Engineer: The target is prefoldin subunit 1, with this sequence: MAAPVDLELKKAFTELQAKVIDTQQKVKLADVQIEQLNRTKKHAHLTDTEIMTLVDETNMYEGVGRMFILQSKEAIHNQLLEKQKIAEEKIKELEQKKSYLERSVKEAEDNIREMLMARRAQ

The starting design is a 90-residue minibinder: GEEFVLRTDENGRPYLVPPDSFDGDFRSLSRAEALSLGDFVRRYGPVFLFFITPEGQNPYAAVRYDADRDELIVRYFDEDGAEEFIYPLN

Modelled complex:
Amino acid sequence: MAAPVDLELKKAFTELQAKVIDTQQKVKLADVQIEQLNRTKKHAHLTDTEIMTLVDETNMYEGVGRMFILQSKEAIHNQLLEKQKIAEEKIKELEQKKSYLERSVKEAEDNIREMLMARRAQ
Amino acid sequence: GEEFVLRTDENGRPYLVPPDSFDGDFRSLSRAEALSLGDFVRRYGPVFLFFITPEGQNPYAAVRYDADRDELIVRYFDEDGAEEFIYPLN
């Protein structure tokens, strides 16, 4: 005689499989984005370093749309620091997202484990 | 046009307008682009041209004039390093 199908357990396992796959894809994308943000920070730092080596009479022109607008060295330095800060904040946000996704999968796994244990105790 | 042109906005702030032909790459300036940028740098001194995008992947160019050789010298910067490009103006 075949055992009754446990539809609740089957549904939970199917949902877990989908969640794991979806989570792995989202974490991989977040890692790619973090890598790019770290490169952005490095490039902004190197640019700031190059600006510090320029002769004092050098005029700084920032490309905005289809034109280059005169800016002070101080304004550019502050913009580069802000760019690095924004990238750091985005990295932190992405890392928090990864942590949430990983915890969500672990909770789903724990729920299935409890369901299995309850069935075994009977 | 074919030339870089200096303009002033309503508040007296100077800005440089690239020609429509300029593709954003200082490593491949046309003759007209190099001559006009050379005129600007010769009159007003060296310039640092840069873009800041949300992604932060911006090429940068430090542009100067070598009066002894009558040459425009472009020092191009990216994350891999710096490289110089020379445009004779004679």
């Amino acid at each position: 005689m075949a055992a009754p199908v446990d539809l609740e357990l089957k549904k939970a396992f199917t949902e877990l499989q989908a969640k794991v796959i979806d989570t792995q894809q989202k974490v991989k994308l977040a890692d790619v984005q973090i890598e790019q943000l770290n490169r952005t920070k490095k490039h902004a730092h190197l640019t700031d370093t190059e600006i510090m080596t320029l002769v004092d009479e050098t005029n700084m022109y920032e490309g905005v749309g289809r034109m280059f607008i005169l800016q002070s060295k101080e304004a550019i330095h502050n913009q580069l620091l802000e760019k690095q800060k924004i990238a750091e904040e985005k990295i932190k946000e992405l890392e928090q997202k990864k942590s949430y996704l990983e915890r969500s999968v672990k909770e789903a796994e724990d729920n299935i484990r409890e369901m299995l244990m309850a069935r075994r105790a009977q | 046009g074919e030339e870089f042109v200096l303009r002033t906005d309503e508040n007296g702030r100077p800005y440089l307008v690239p020609p429509d032909s300029f593709d954003g790459d200082f490593r491949s300036l046309s003759r007209a682009e190099a001559l006009s940028l050379g005129d600007f740098v010769r009159r007003y001194g060296p310039v640092f041209l840069f873009f800041i995008t949300p992604e932060g992947q911006n090429p940068y160019a430090a542009v100067r004039y070598d009066a002894d050789r009558d040459e425009l010298i472009v020092r191009y910067f990216d994350e891999d390093g710096a490289e110089e490009f020379i445009y004779p103006l004679n």

What does the site look like?

Analyst: Binder strands 2 and 3 pair through backbone hydrogen bonds with the target's strands, around N59 to G63 and F68 to L70. Hydrophobic binder side chains gather around target Y61 and F68, while binder strands 4 and 5 reach a target helix bearing H43, T47 and E50. All structures and effects on binding discussed here are predicted by computation, not measured in a laboratory.

Engineer: Each variant is compared with the parent, the best design up to that point. What does R75Y do, in binder strand 5?

Analyst: It comes out level with the parent in silico. The arginine only grazes target E50, and so does the tyrosine, so there seems to be little at stake in trading the charge for a ring. R75 stays.

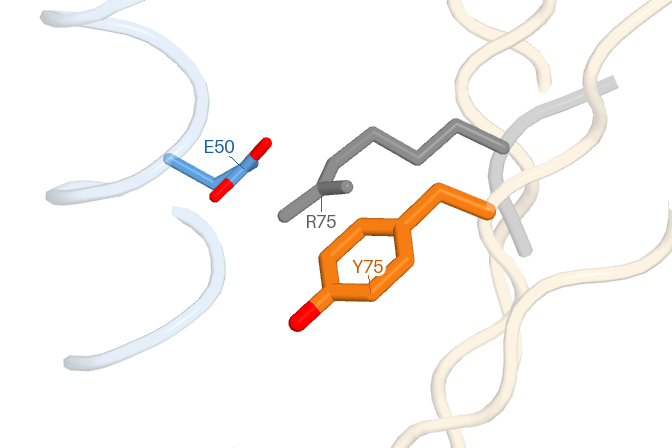
R75Y beside target E50, with the old side chain in gray, the new one in orange and the target in blue. Here and below, any dashes link polar atoms that lie close in one sampled model; the discussion ignores those that don't recur across predictions.

Engineer: And N58L, in strand 4?

Analyst: The calculation has no real preference. Both residues hydrogen-bond to target H43 through the backbone, which probably explains why a polar side chain can give way to a hydrophobic one. The parent keeps N58.

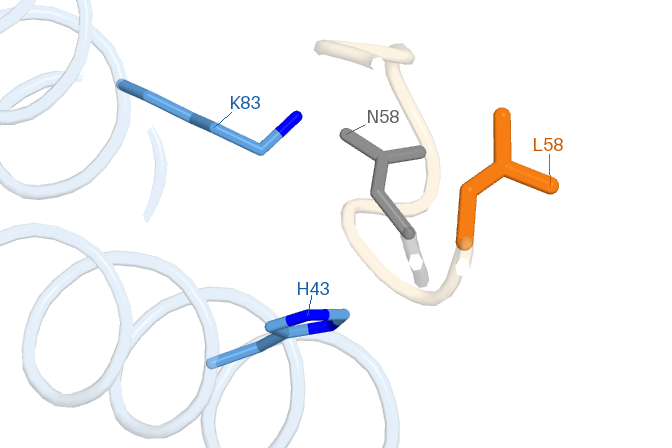
N58L with target H43 and K83.

Engineer: How does T53E fare, in strand 3?

Analyst: It ranks alongside the parent and is not carried forward. Threonine has marginal contact with target K83, and glutamate makes a backbone hydrogen bond to it. Despite the opposite charges, no salt bridge appears.

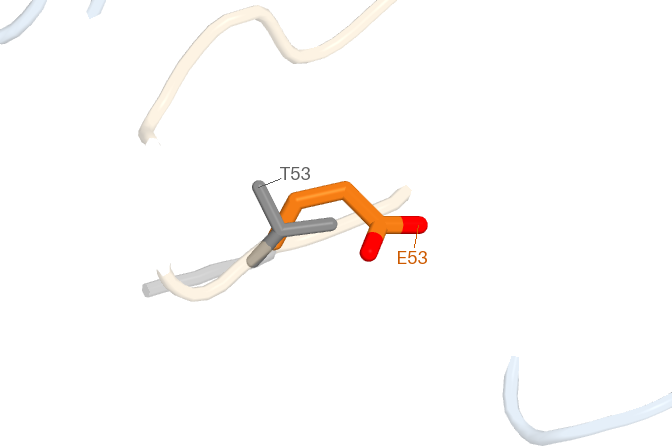
T53E, with no target residue close enough to be drawn.

Engineer: What about E55S, in the loop that follows?

Analyst: The prediction is essentially unchanged, so E55 remains. Glutamate and serine each just brush target T40, suggesting that neither length nor charge matters much at this edge.

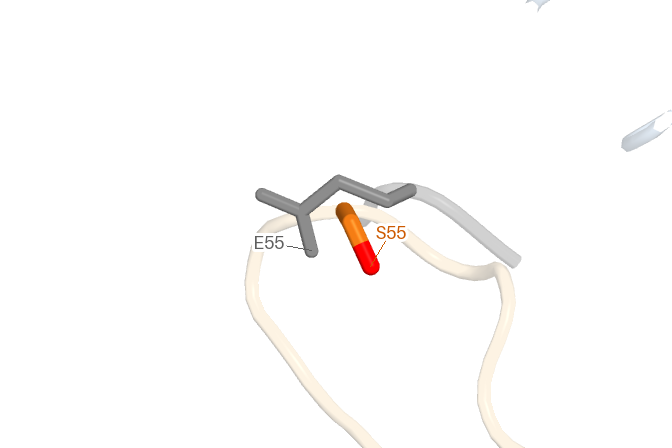
E55S, with no target residue near enough to show.

Engineer: What happens with P59A, in strand 4?

Analyst: This variant outperforms the parent in silico and takes its place. Neither proline nor alanine has a steady contact with the target, but elsewhere the backbone of binder D78 gains a hydrogen bond to target H43. Proline restricts the backbone and lacks the amide hydrogen used in strand pairing, so alanine may let the binder's sheet settle better against the helix.

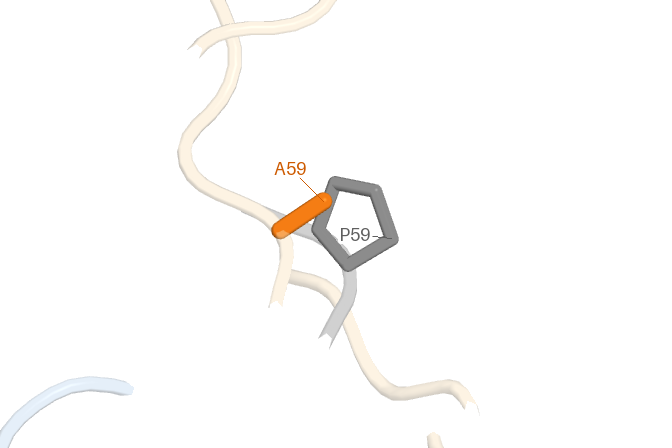
P59A, with no target residue in drawing range.

Engineer: With A59 in place, what does F50L do in strand 3?

Analyst: It is favored by the calculation. Leucine keeps the backbone hydrogen bonds to target Y61 and G63 and the contact with I76, while giving up phenylalanine's packing against Y61 and E62. Binder Y60 shifts from target H43 to E50, and binder F77 gains packing and a backbone hydrogen bond with H43. Binder P18 and P46 lose contact with target F68 and T58, respectively. The smaller side chain may allow a better fit along the helix that outweighs those losses. L50 joins A59 in the parent.

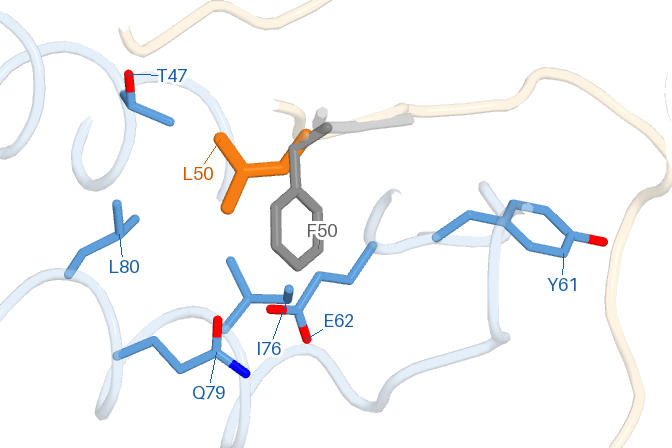
F50L among target T47, Y61, E62, I76, Q79 and L80.

Engineer: How about P14N, in strand 2?

Analyst: It performs about the same in silico. Like proline, asparagine pairs with the backbone of target L70 and rests against that residue. Binder V17 gains contact with target M67, without a clear benefit. Replacing a strand proline does not always help, and P14 stays.

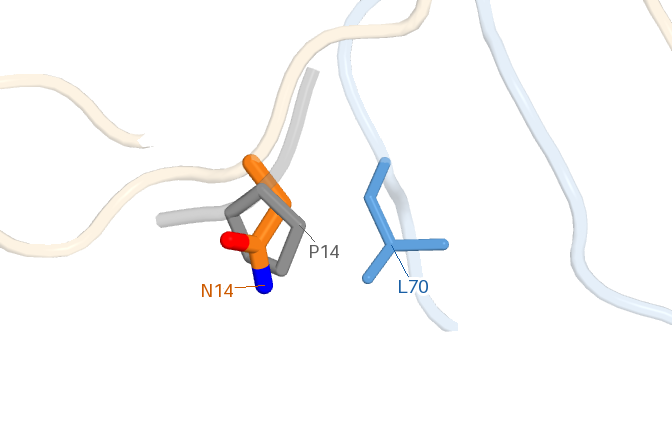
P14N next to target L70.

Engineer: What is the result for D78F, in strand 5?

Analyst: The calculation disfavors it, so D78 is retained. Both residues only skim target H43, but the neighbors rearrange. Binder F77 leaves target H43 and L46 for E50, while binder Y60 leaves E50 for target H43 and L80. The bulky ring may disturb the fit along the helix while adding little contact of its own.

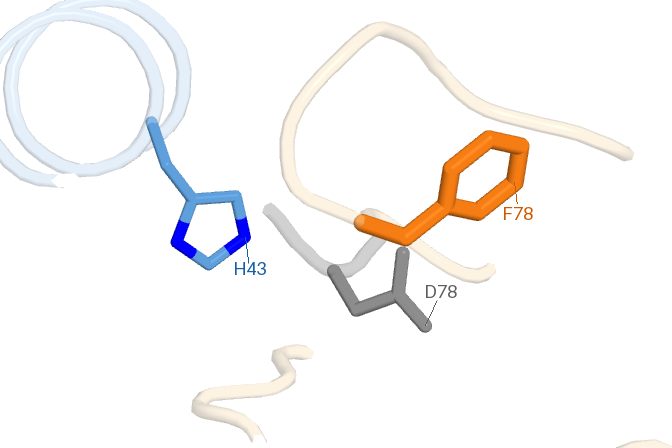
D78F with target H43.

Engineer: And F48N, in strand 3?

Analyst: The calculation rates it about even with the parent. Phenylalanine lies against target T47, I51, L54 and M60 and pairs with the backbones of N59 and Y61. Asparagine keeps the M60 contact and the Y61 pairing, and hydrogen-bonds to the N59 backbone.

Binder L6 loses its contact with target Y61, and binder P46 loses those with E57 and N59. Meanwhile binder L50, Y60 and R75 gain packing against target L80, I51 and E50, respectively, which may compensate. The parent keeps F48.

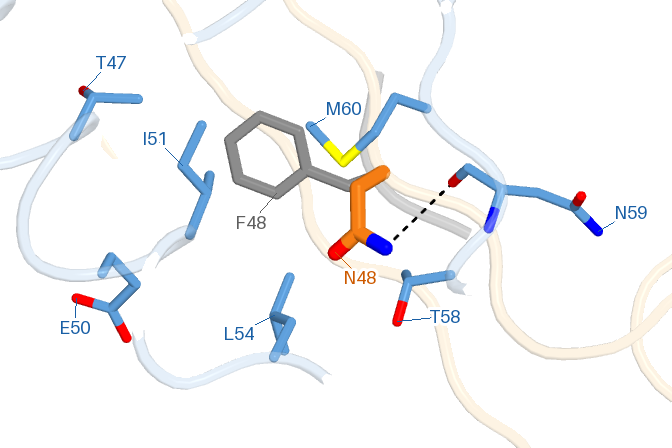
F48N among target T47, E50, I51, L54, T58, N59 and M60.

Engineer: What does P46N do, in the loop before that strand?

Analyst: It makes no appreciable difference in silico and is not adopted. Proline's contact with target E57 disappears, but the backbone hydrogen bond with target N59 survives. The packing of the ring appears dispensable.

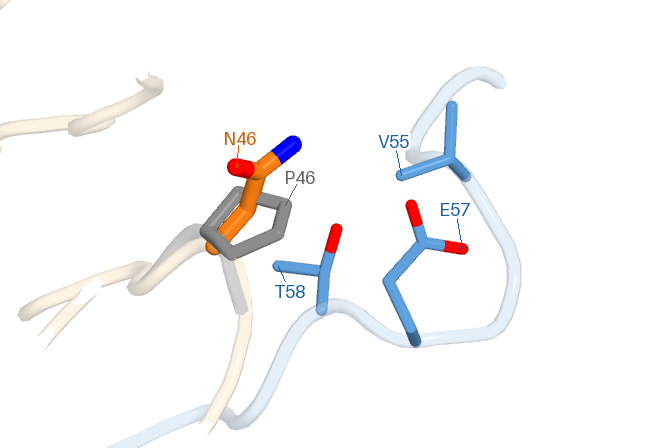
P46N near target V55, E57 and T58.

Engineer: How does D20Q compare, in the loop after strand 2?

Analyst: It roughly ties with the parent. Aspartate and glutamine both make only glancing contact with target R66, so removing the negative charge breaks no salt bridge to it. D20 stays.

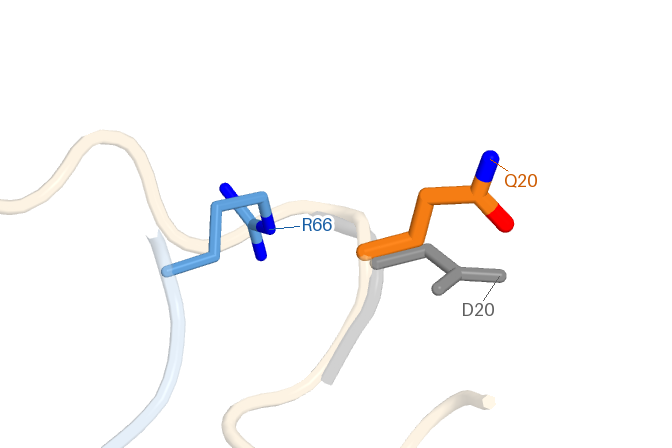
D20Q beside target R66.

Engineer: What about E79D, in the loop after strand 5?

Analyst: That variant underperforms in silico. Glutamate hydrogen-bonds to target T40 and lies against T40 and H43, whereas aspartate scarcely reaches target R39 and H43. Binder F77 also loses its packing and backbone hydrogen bond with H43. The charge is the same but the side chain is one methylene shorter, so reach is the likely issue. E79 is kept.

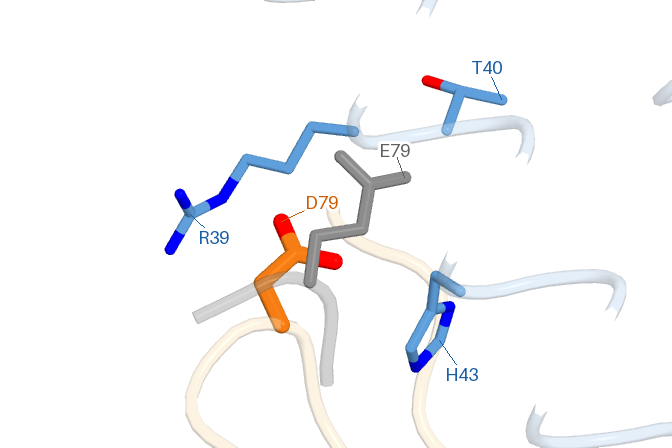
E79D with target R39, T40 and H43.

Engineer: Back in strand 5, how does R75M fare?

Analyst: It is neutral in the calculation. In this parent the arginine forms a salt bridge with target E50, while methionine has no lasting target contact. The bridge seems to contribute little, perhaps because pairing the charges only just repays the cost of taking them from water. R75 remains.

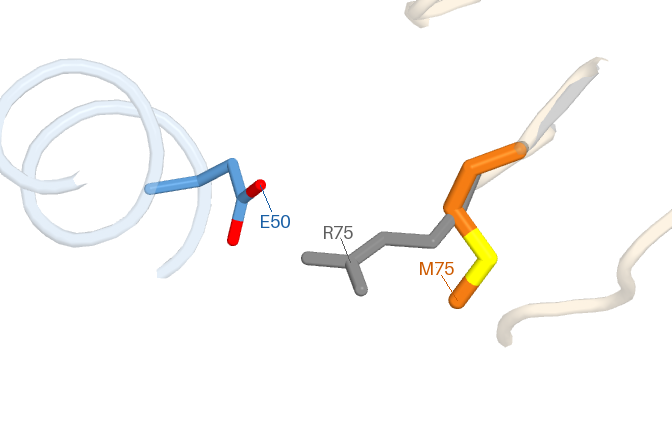
R75M with target E50.

Engineer: And P19T, in the loop after strand 2?

Analyst: It is disfavored by the calculation. The proline backbone hydrogen-bonds to target R66, which threonine merely grazes. Binder P18 moves from R66 to target F68, and binder L6 and L16 lose their packing against target Y61 and F68, respectively. Proline's rigidity plausibly holds the loop in a shape that supports these contacts, and the parent keeps it.

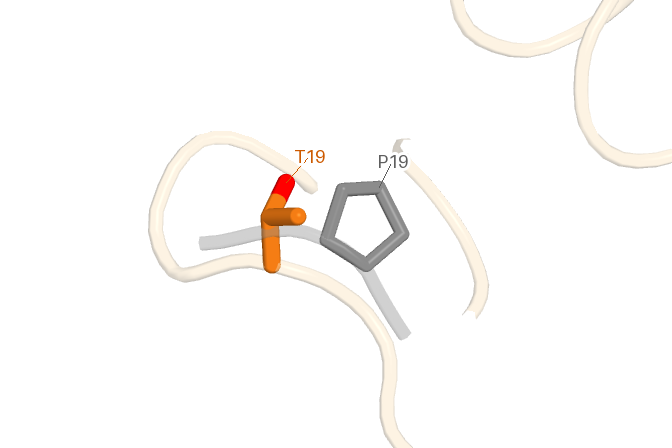
P19T, with no target residue close enough to appear.

Engineer: What comes of V47I, in strand 3?

Analyst: The variant is on a par with the parent in silico. Both beta-branched side chains suit a strand and sit against target Y61, and the extra carbon finds no new partner. V47 stays.

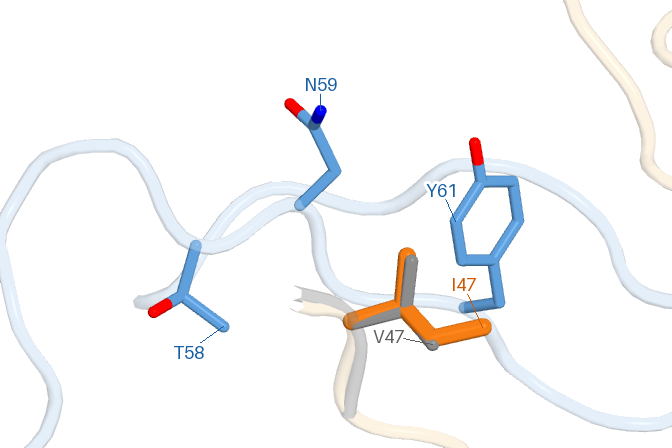
V47I near target T58, N59 and Y61.

Engineer: What does F77S do, in strand 5?

Analyst: It outperforms the parent in silico and is carried forward. Phenylalanine leans on target H43 and L46 and makes a backbone hydrogen bond to H43. Serine gives up the packing, keeps that bond and adds a side-chain hydrogen bond to H43. A small hydroxyl group may suit the polar histidine better than a large ring does. Binder V17 also gains contact with target M67, which could contribute.

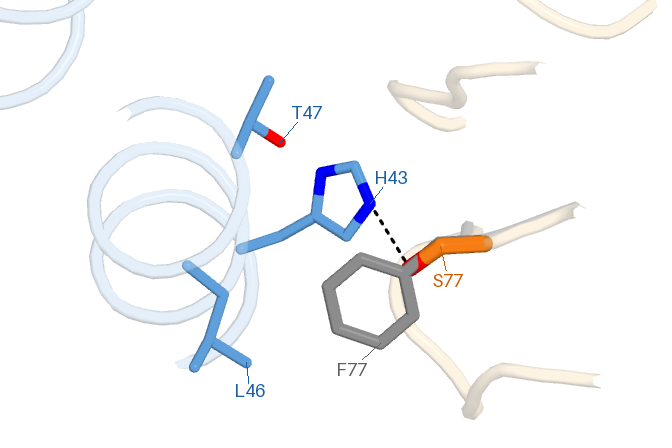
F77S with target H43, L46 and T47.

Engineer: And V17L, in strand 2?

Analyst: The calculation hardly separates it from the parent. Valine rests against target M67, while leucine only brushes R66 and M67. Binder P18 and P46 regain contact with target F68 and T58, possibly offsetting that loss. V17 is retained.

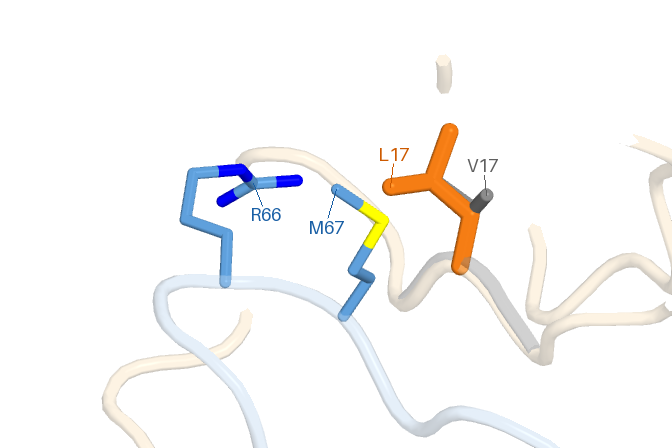
V17L beside target R66 and M67.

Engineer: Which design is best overall?

Analyst: The one carrying P59A, F50L and F77S, which outperforms the starting design in silico by a wide margin. Its interface is predicted with confidence, and its sequence is: GEEFVLRTDENGRPYLVPPDSFDGDFRSLSRAEALSLGDFVRRYGPVFLLFITPEGQNAYAAVRYDADRDELIVRYSDEDGAEEFIYPLN

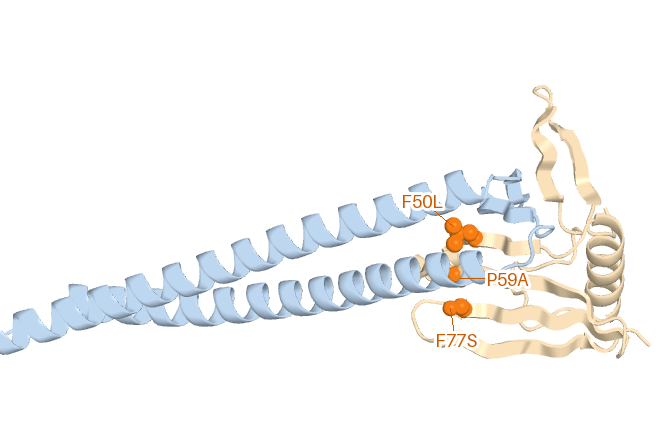
The whole final complex, with the target in pale blue, the binder in pale orange and the side chains changed by P59A, F50L and F77S as orange spheres.

Engineer: What does this target want from a binder?

Analyst: The predictions favor strand pairing backed by hydrophobic side chains. Binder positions 14 and 16 pair with target L70 and F68, and positions 46, 48 and 50 with target N59, Y61 and G63. Binder L6, L16, F26, V47, L49 and F51 cover the target's Y61 and F68 patch, while Y15 and V17 meet target M67. Most of these side chains are never varied, so their roles are inferred from contacts. Leucine is preferred to phenylalanine at binder position 50, and position 48 tolerates asparagine.

Along the target helix, binder Y60 lies against T47 and E50, and the predictions favor polar partners of suitable length: serine at 77 for target H43, and glutamate at 79 to reach target T40. Proline depends on its setting, being preferred to threonine at loop position 19, while alanine does better at strand position 59.

The changes to avoid are shortening E79, putting a bulky ring at 78 and giving up P19. The substitutions at binder positions 20, 53, 55 and 75 suggest that adjusting charge there does little for predicted binding.